Client: The target is an alkaline-shock protein from Erysipelotrichaceae, and the site is a mostly helical surface with adjoining loops.

Its sequence is: MAQEYIAMNTKEKGLVALSTEVFSSIAAVCVEEDQAVELADKKAFKNAIQSKVVNDRLHIIVNVKVKYNSNVPDVASNLQRKIYENIKHMCDIEPEEIDIRVIGFDFKE

My starting nanobody is: DVQLQASGGGSVQAGGSLRLSCVASQNASSSLLAGWYRQVPGSQRERVALIVRDITNYAGSVEGRFTISRDNAKNSIYLQMNNLKPEDSAVYYCRAVGRRDYWGQGTQVTVSS

Predicted starting complex, target first:
Amino acid sequence: MAQEYIAMNTKEKGLVALSTEVFSSIAAVCVEEDQAVELADKKAFKNAIQSKVVNDRLHIIVNVKVKYNSNVPDVASNLQRKIYENIKHMCDIEPEEIDIRVIGFDFKE
Amino acid sequence: DVQLQASGGGSVQAGGSLRLSCVASQNASSSLLAGWYRQVPGSQRERVALIVRDITNYAGSVEGRFTISRDNAKNSIYLQMNNLKPEDSAVYYCRAVGRRDYWGQGTQVTVSS
């Protein structure tokens, strides 16, 4: 997937471009560690997670399926918090937005 | 509980190499978010290297000289340090982040000129 760049600000775009795969990977790990969710595309997490820079701020979209008997708002909120905390702790960057999109339910045990 | 044990530090002359190891007492996470940090007394702990899956990231001061790697079968994370400089002298801490944030106890690296 092509990444968005601002050519005239190569320092900031270089940092974001270098870091976008890291942010997506951190989010993917957070989903994999959460027993109530799974990525929408387990084979290629890059299809389920998008990290973008908007106005020099980090935005992350995570597409997930939620276990059918779960409290969806609580699961989404907890996952959002965990992704935020891990990125802040590991990368010293505070994401502007982490959008957890529930695209379906998983009935597997 | 997970325990991280860092080892491999020691004394070396400038230009030398060291390899740090960090072993988890049990599988803290099958998808470890891991890194190496260093601290000189009186200073804040600074990030040296990160590894998430197969993606790595380095502090500018060590890029090209240090390599982070992972062996999931051994629950181990490594830091290969080449072309060491006196400025690299510090206590090196490994870190793993999963359900909880885990730190090793540190291993001293001393580089003499």
């Amino acid at each position: 997937m092509a990444q968005e760049y601002i050519a005239m600000n190569t320092k900031e775009k270089g940092l974001v471009a270098l870091s976008t795969e890291v942010f997506s990977s951190i989010a993917a790990v957070c989903v994999e560690e959460d027993q109530a969710v799974e990525l929408a595309d387990k084979k290629a997490f890059k299809n389920a997670i998008q990290s973008k820079v908007v106005n020099d701020r980090l935005h992350i979209i995570v597409n997930v399926k939620v276990k059918y008997n779960s409290n969806v708002p609580d699961v989404a909120s907890n996952l959002q918090r965990k992704i935020y905390e891990n990125i802040k702790h590991m990368c010293d960057i505070e994401p502007e937005e982490i959008d957890i999109r529930v695209i379906g339910f998983d009935f597997k045990e | 509980d997970v325990q991280l044990q860092a080892s491999g530090g020691g004394s070396v002359q400038a230009g030398g190499s060291l390899r740090l190891s960090c072993v988890a007492s049990q599988n803290a996470s099958s998808s470890l978010l891991a890194g190496w940090y260093r601290q000189v007394p009186g200073s804040q702990r600074e990030r040296v290297a990160l590894i998430v899956r197969d993606i790595t990231n380095y502090a500018g001061s060590v890029e090209g000289r240090f390599t982070i790697s992972r062996d999931n079968a051994k629950n181990s994370i490594y830091l290969q340090m080449n072309n060491l400089k006196p400025e690299d002298s510090a206590v090196y801490y490994c870190r793993a982040v999963g359900r909880r944030d885990y730190w090793g106890q540190g291993t001293q690296v001393t580089v003499s000129s």

Consultant: Every structure and binding effect here comes from computation rather than measurement. Numbering runs sequentially along each chain, not by an antibody scheme, and all swaps are in the binder. Your starting design is the current lead, though it has no reliable pose on the target.

Client: What about V52D+R53G+R95Q, spanning CDR2 and CDR3?

Consultant: The old residues have no assignable contacts. Predicted affinity decreases. The mutant's placement is also uncertain, and no single swap can be blamed.

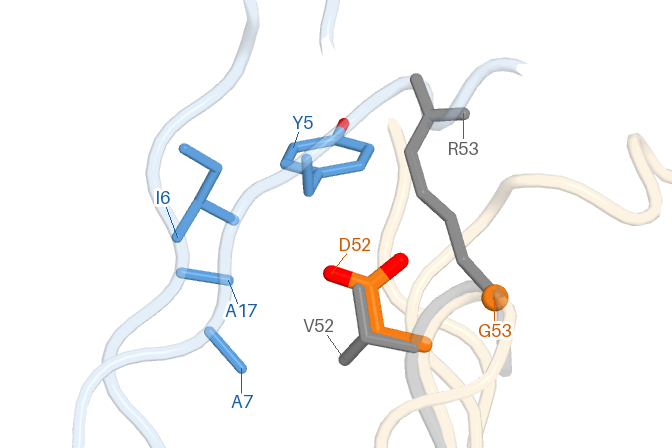
V52D and R53G near target Y5, I6, A7 and A17, with the old binder laid onto the new pose, old side chains gray, new ones orange and target residues blue. Throughout, dashed lines are the polar contacts of just the one model drawn; the discussion ignores those that don't recur across predictions.

Client: And S29I, in CDR1?

Consultant: The serine has no known partner. The swap is predicted to be neutral and is not kept. Adding a hydrophobic side chain here leaves the pose unsettled.

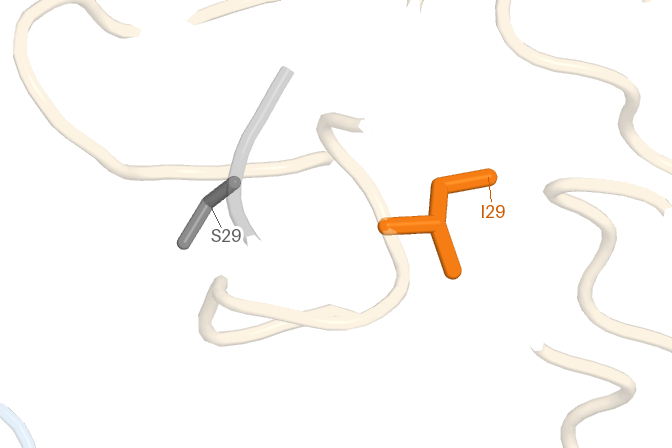
S29I, with the old binder overlaid on the new pose and no target residue close enough to draw.

Client: How does S31A+L50Y+I55L fare?

Consultant: These CDR1 and CDR2 residues have no defined contacts either. The mutant underperforms in silico. Without a trustworthy pose, the cause stays open.

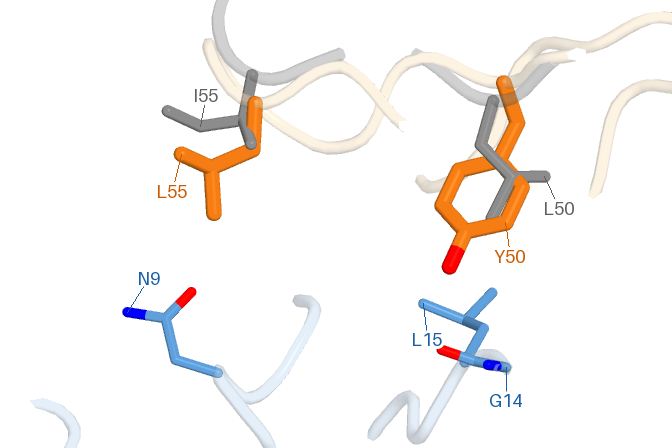
L50Y and I55L near target N9, G14 and L15, with the old binder overlaid on the new pose.

Client: What if R99E reverses a charge in CDR3?

Consultant: What the arginine touches is unknown. The reversal is predicted to be deleterious. Charge may matter, but no dependable contact shows how.

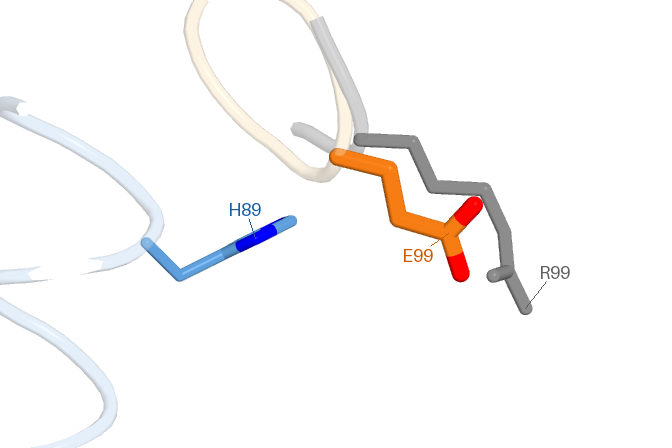
R99E near target H89, with the old binder overlaid on the new pose.

Client: And L50Q?

Consultant: This makes a CDR2 leucine with no established partner polar. The prediction scores below the current lead, and the placement is too uncertain to explain why.

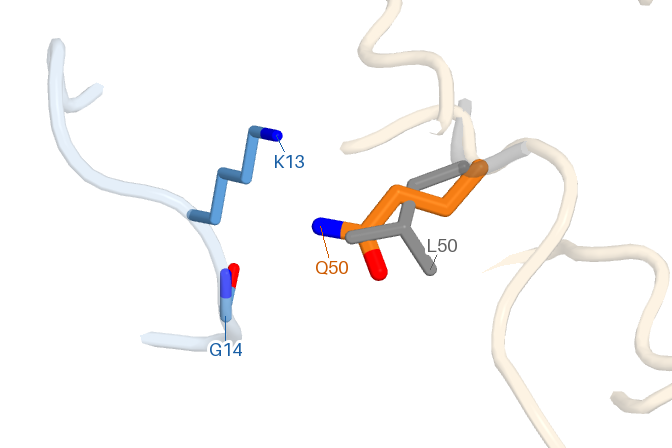
L50Q near target K13 and G14, with the old binder overlaid on the new pose.

Client: What about L33V+R53T+I55F?

Consultant: None of these CDR1 and CDR2 residues can be placed against the target. Predicted affinity decreases. No convincing pose emerges, and the swaps' effects cannot be separated.

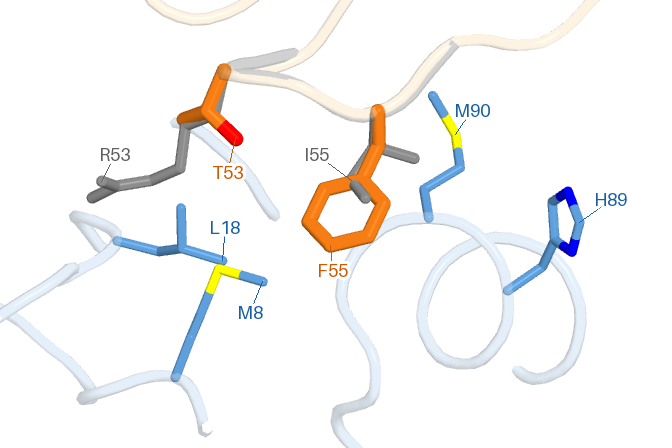
I55F and R53T near target M8, L18, H89 and M90, with the old binder overlaid on the new pose.

Client: What does S30T do?

Consultant: It adds a methyl group to a CDR1 serine whose contacts are unknown. It is predicted to be tolerated, with no gain, so it is left behind. The pose remains unresolved.

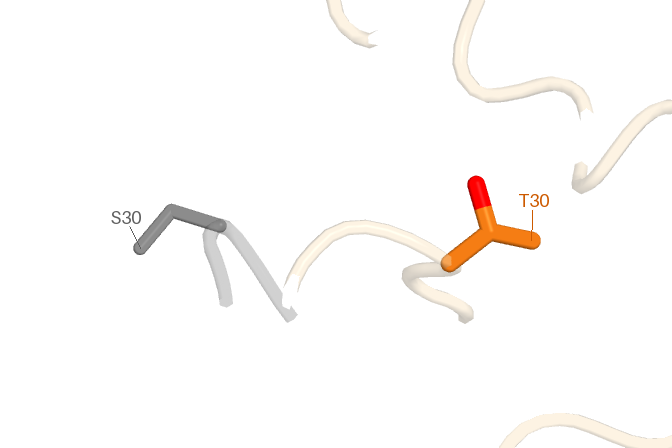
S30T, with the old binder overlaid on the new pose and no target residue within drawing range.

Client: And R53L alone?

Consultant: It removes a CDR2 charge that has no identified partner. The mutant underperforms in silico. That suggests arginine is preferable here, though no reliable contact explains it.

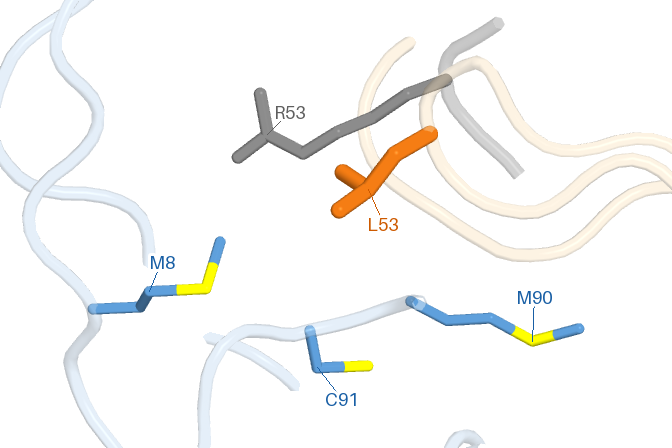
R53L near target M8, M90 and C91, with the old binder overlaid on the new pose.

Client: How about R95Q+G98E+R99Y?

Consultant: CDR3 trades away two arginines and a flexible glycine, all without assigned contacts. The combination is predicted to be deleterious. Its pose is doubtful too, so the reason is unclear.

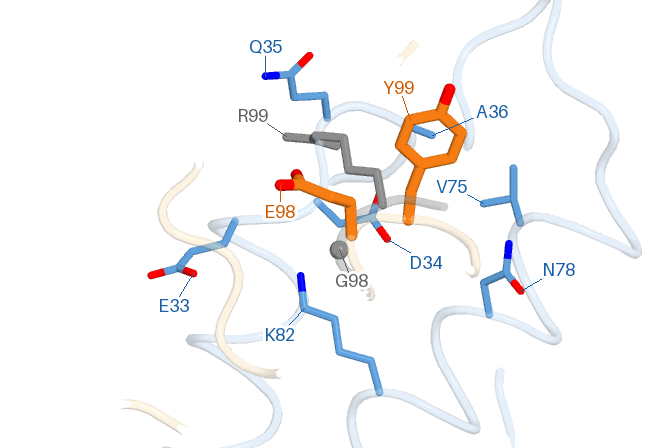
R99Y and G98E near target E33, D34, Q35, N78 and K82, with the old binder overlaid on the new pose.

Client: And D101E?

Consultant: This CDR3 aspartate, also without a known partner, grows by one methylene and keeps its charge. Predicted affinity increases, and the mutant becomes the current lead. There is now a credible pose, in which E101 hydrogen-bonds to target H89 and rests against it. The extra reach plausibly lets the carboxylate meet the histidine.

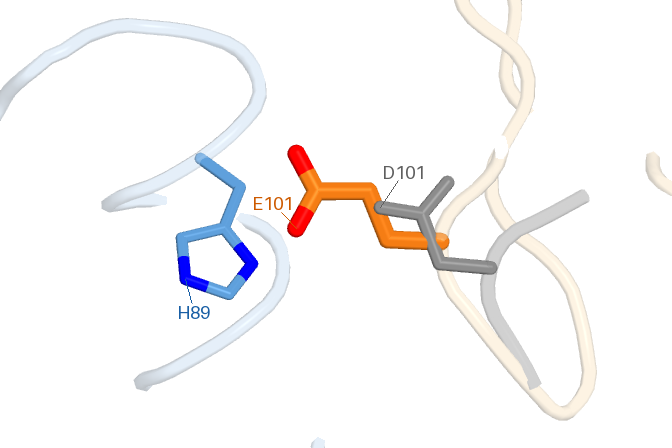
D101E beside target H89.

Client: With E101 in place, what does A34V do?

Consultant: The CDR1 alanine just grazes target M90. The swap is predicted to be damaging, and the pose becomes uncertain again. There may be too little room for a branched side chain.

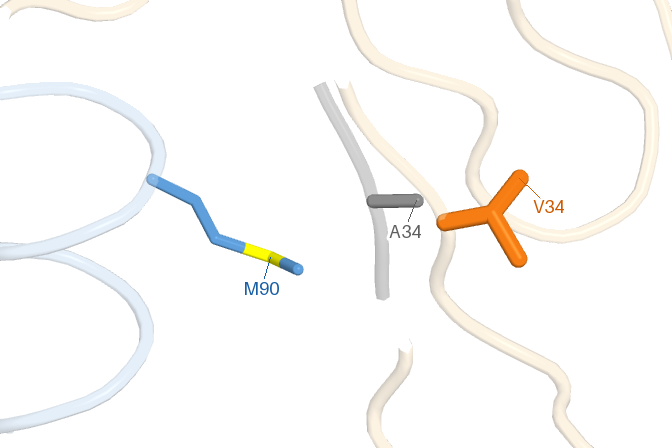
A34V beside target M90.

Client: And L33I, next door?

Consultant: The leucine lies against target I26, V29, N86 and M90. The mutant outperforms the current lead in silico and replaces it. I33 keeps those contacts except N86. Elsewhere, binder R95 gains packing against target M90, while binder R53 loses its contact with target V29. Isoleucine branches nearer the backbone and may fit this largely hydrophobic patch better.

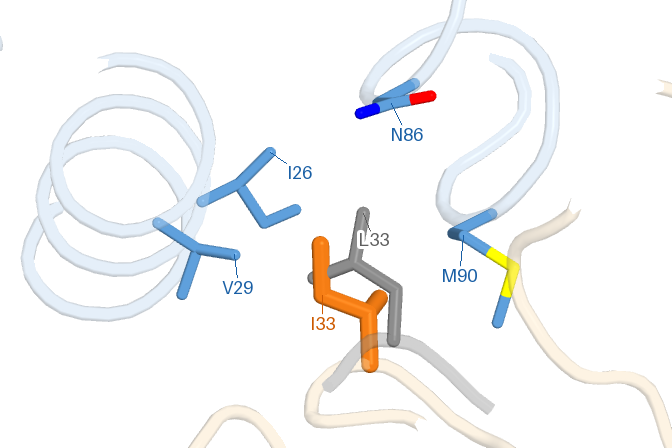
L33I among target I26, V29, N86 and M90.

Client: What about R53I+R95V+V97L?

Consultant: Binder R53 forms a salt bridge with target E32. Binder R95 hydrogen-bonds to the backbone of target H89 and leans on M90, while binder V97 touches target N86 and M90. Predicted affinity decreases sharply, and no reliable pose remains. Aliphatic side chains cannot replace the arginines' polar bonds, which is a likely cause, but no swap is isolated here.

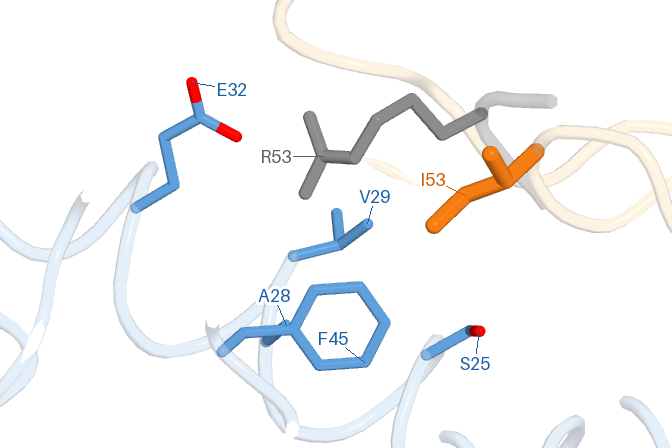
R53I with target S25, A28, V29, E32 and F45.

Client: How does I55W fare?

Consultant: This CDR2 isoleucine sits against target E21. The prediction scores far below the current lead, and the binder loses its defined placement. The large indole ring probably crowds the target helix.

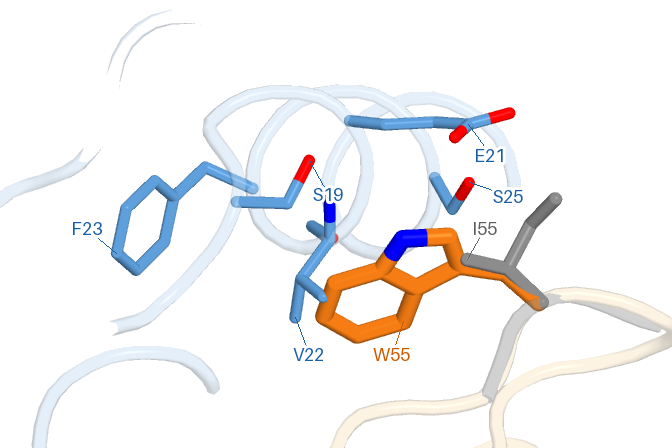
I55W near target S19, E21, V22, F23 and S25, with the mutant laid onto the earlier design's pose.

Client: And L32I?

Consultant: The CDR1 leucine contacts target V29. The swap is predicted to be deleterious. I32 makes no lasting contact with the target, so the change of shape that suits position 33 seems to cost reach here.

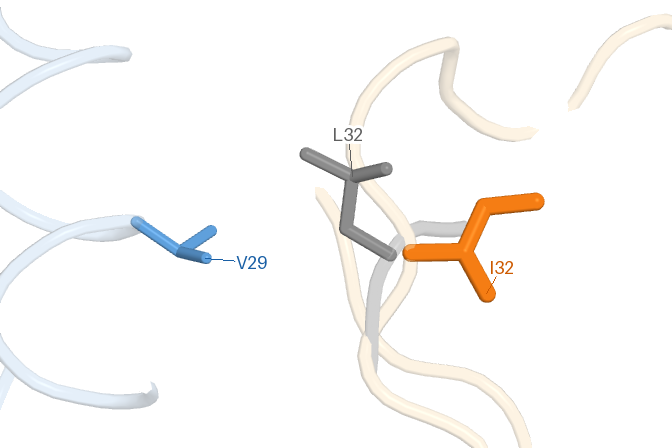
L32I with target V29.

Client: What does V52I do?

Consultant: The CDR2 valine nestles against target S25 and I26. The swap is predicted to be advantageous and joins the current lead. I52 touches the same residues, so its extra carbon may simply fill the space more snugly.

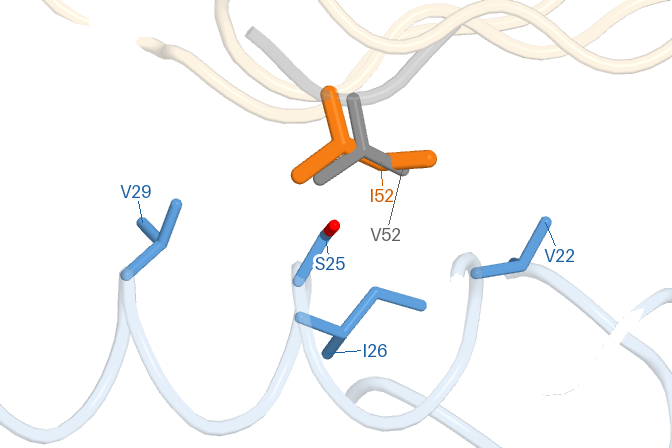
V52I with target V22, S25, I26 and V29.

Client: And G35Y?

Consultant: This CDR1 glycine only brushes target M90. The mutant underperforms by a wide margin in silico and has no dependable pose. A tyrosine ring probably cannot fit where glycine allows a close approach.

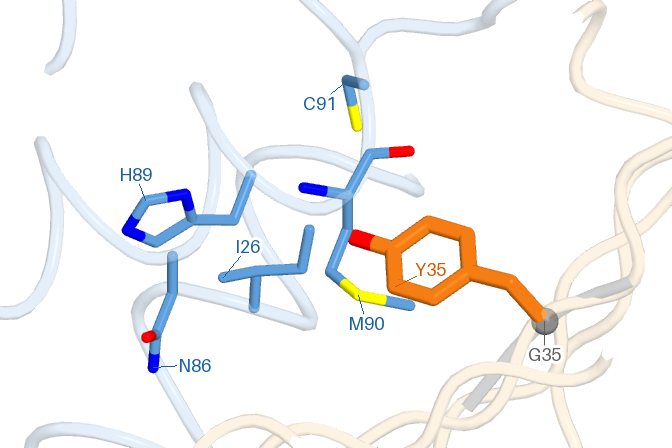
G35Y near target I26, N86, H89, M90 and C91, with the mutant laid onto the earlier design's pose.

Client: What about V97D?

Consultant: In the current lead, this CDR3 valine rests on target M90. The swap is predicted to be neutral and is not carried forward. D97 gives up that packing and only skims target N86, which suggests the valine's contact is dispensable.

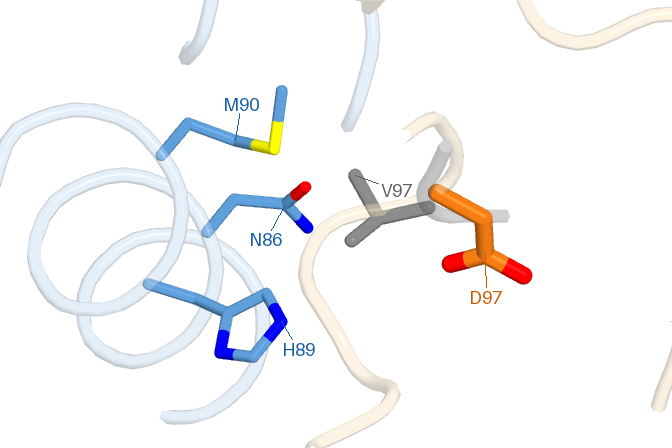
V97D with target N86, H89 and M90.

Client: And S31L+L32R+V97L?

Consultant: Binder S31 has no persistent contact, L32 touches target V29, and V97 touches target M90. Predicted affinity increases, making this the current lead. R32 keeps the V29 contact and adds a salt bridge to target E32. L97 spreads across target N86, H89 and M90, while L31 still finds no steady partner. Elsewhere, binder R53 gains packing against target V29 and F45, binder I55 reaches target V22, and binder I33 loses target I26. The new charge pair and broader packing could both help, but the credit cannot be divided.

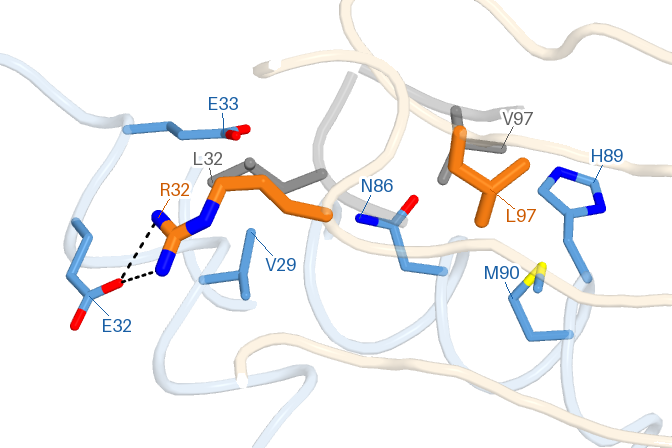
V97L and L32R with target V29, E32, E33, N86, H89 and M90.

Client: Which design is best overall?

Consultant: That one, carrying S31L+L32R+L33I+V52I+V97L+D101E. It scores far above the start in silico, and its interface is confidently modelled.

Its sequence is: DVQLQASGGGSVQAGGSLRLSCVASQNASSLRIAGWYRQVPGSQRERVALIIRDITNYAGSVEGRFTISRDNAKNSIYLQMNNLKPEDSAVYYCRALGRREYWGQGTQVTVSS

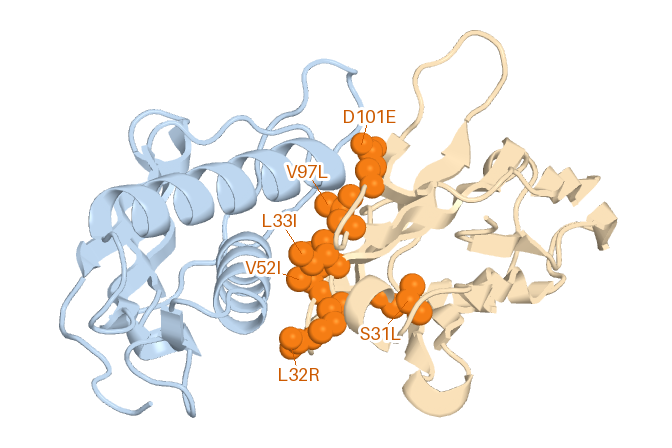
The whole final complex, with the target pale blue, the binder pale orange and side chains that differ from the start as orange spheres.

Client: So what does this target want from a binder?

Consultant: The predictions favor closely fitted aliphatic side chains on the helices, supported by polar bonds. Binder I33 covers target V29, N86 and M90, binder I52 meets target S25 and I26, and binder I55 lies along target E21, V22 and S25. Shape appears to matter, since isoleucine is preferred over leucine at 33 and valine at 52, but not over leucine at 32.

For charge, they favor arginines at binder 32 and 53, whose tips pair with target E32 and which also pack against V29. Around target H89 and M90, they favor glutamate at 101, which in the final model keeps its H89 packing but not its hydrogen bond, and arginine at 95, bonded to the H89 backbone. Leucine fits at 97, though that position seems more forgiving. The framework also takes part, with binder Y37 and R47 hydrogen-bonding to the backbones of target M90 and C91 respectively, although no swap tests them.

The predictions argue against extra bulk at binder 34 and 35, tryptophan at 55, and replacing the arginines at 53 and 95, since every mutant lacking either underperforms in silico.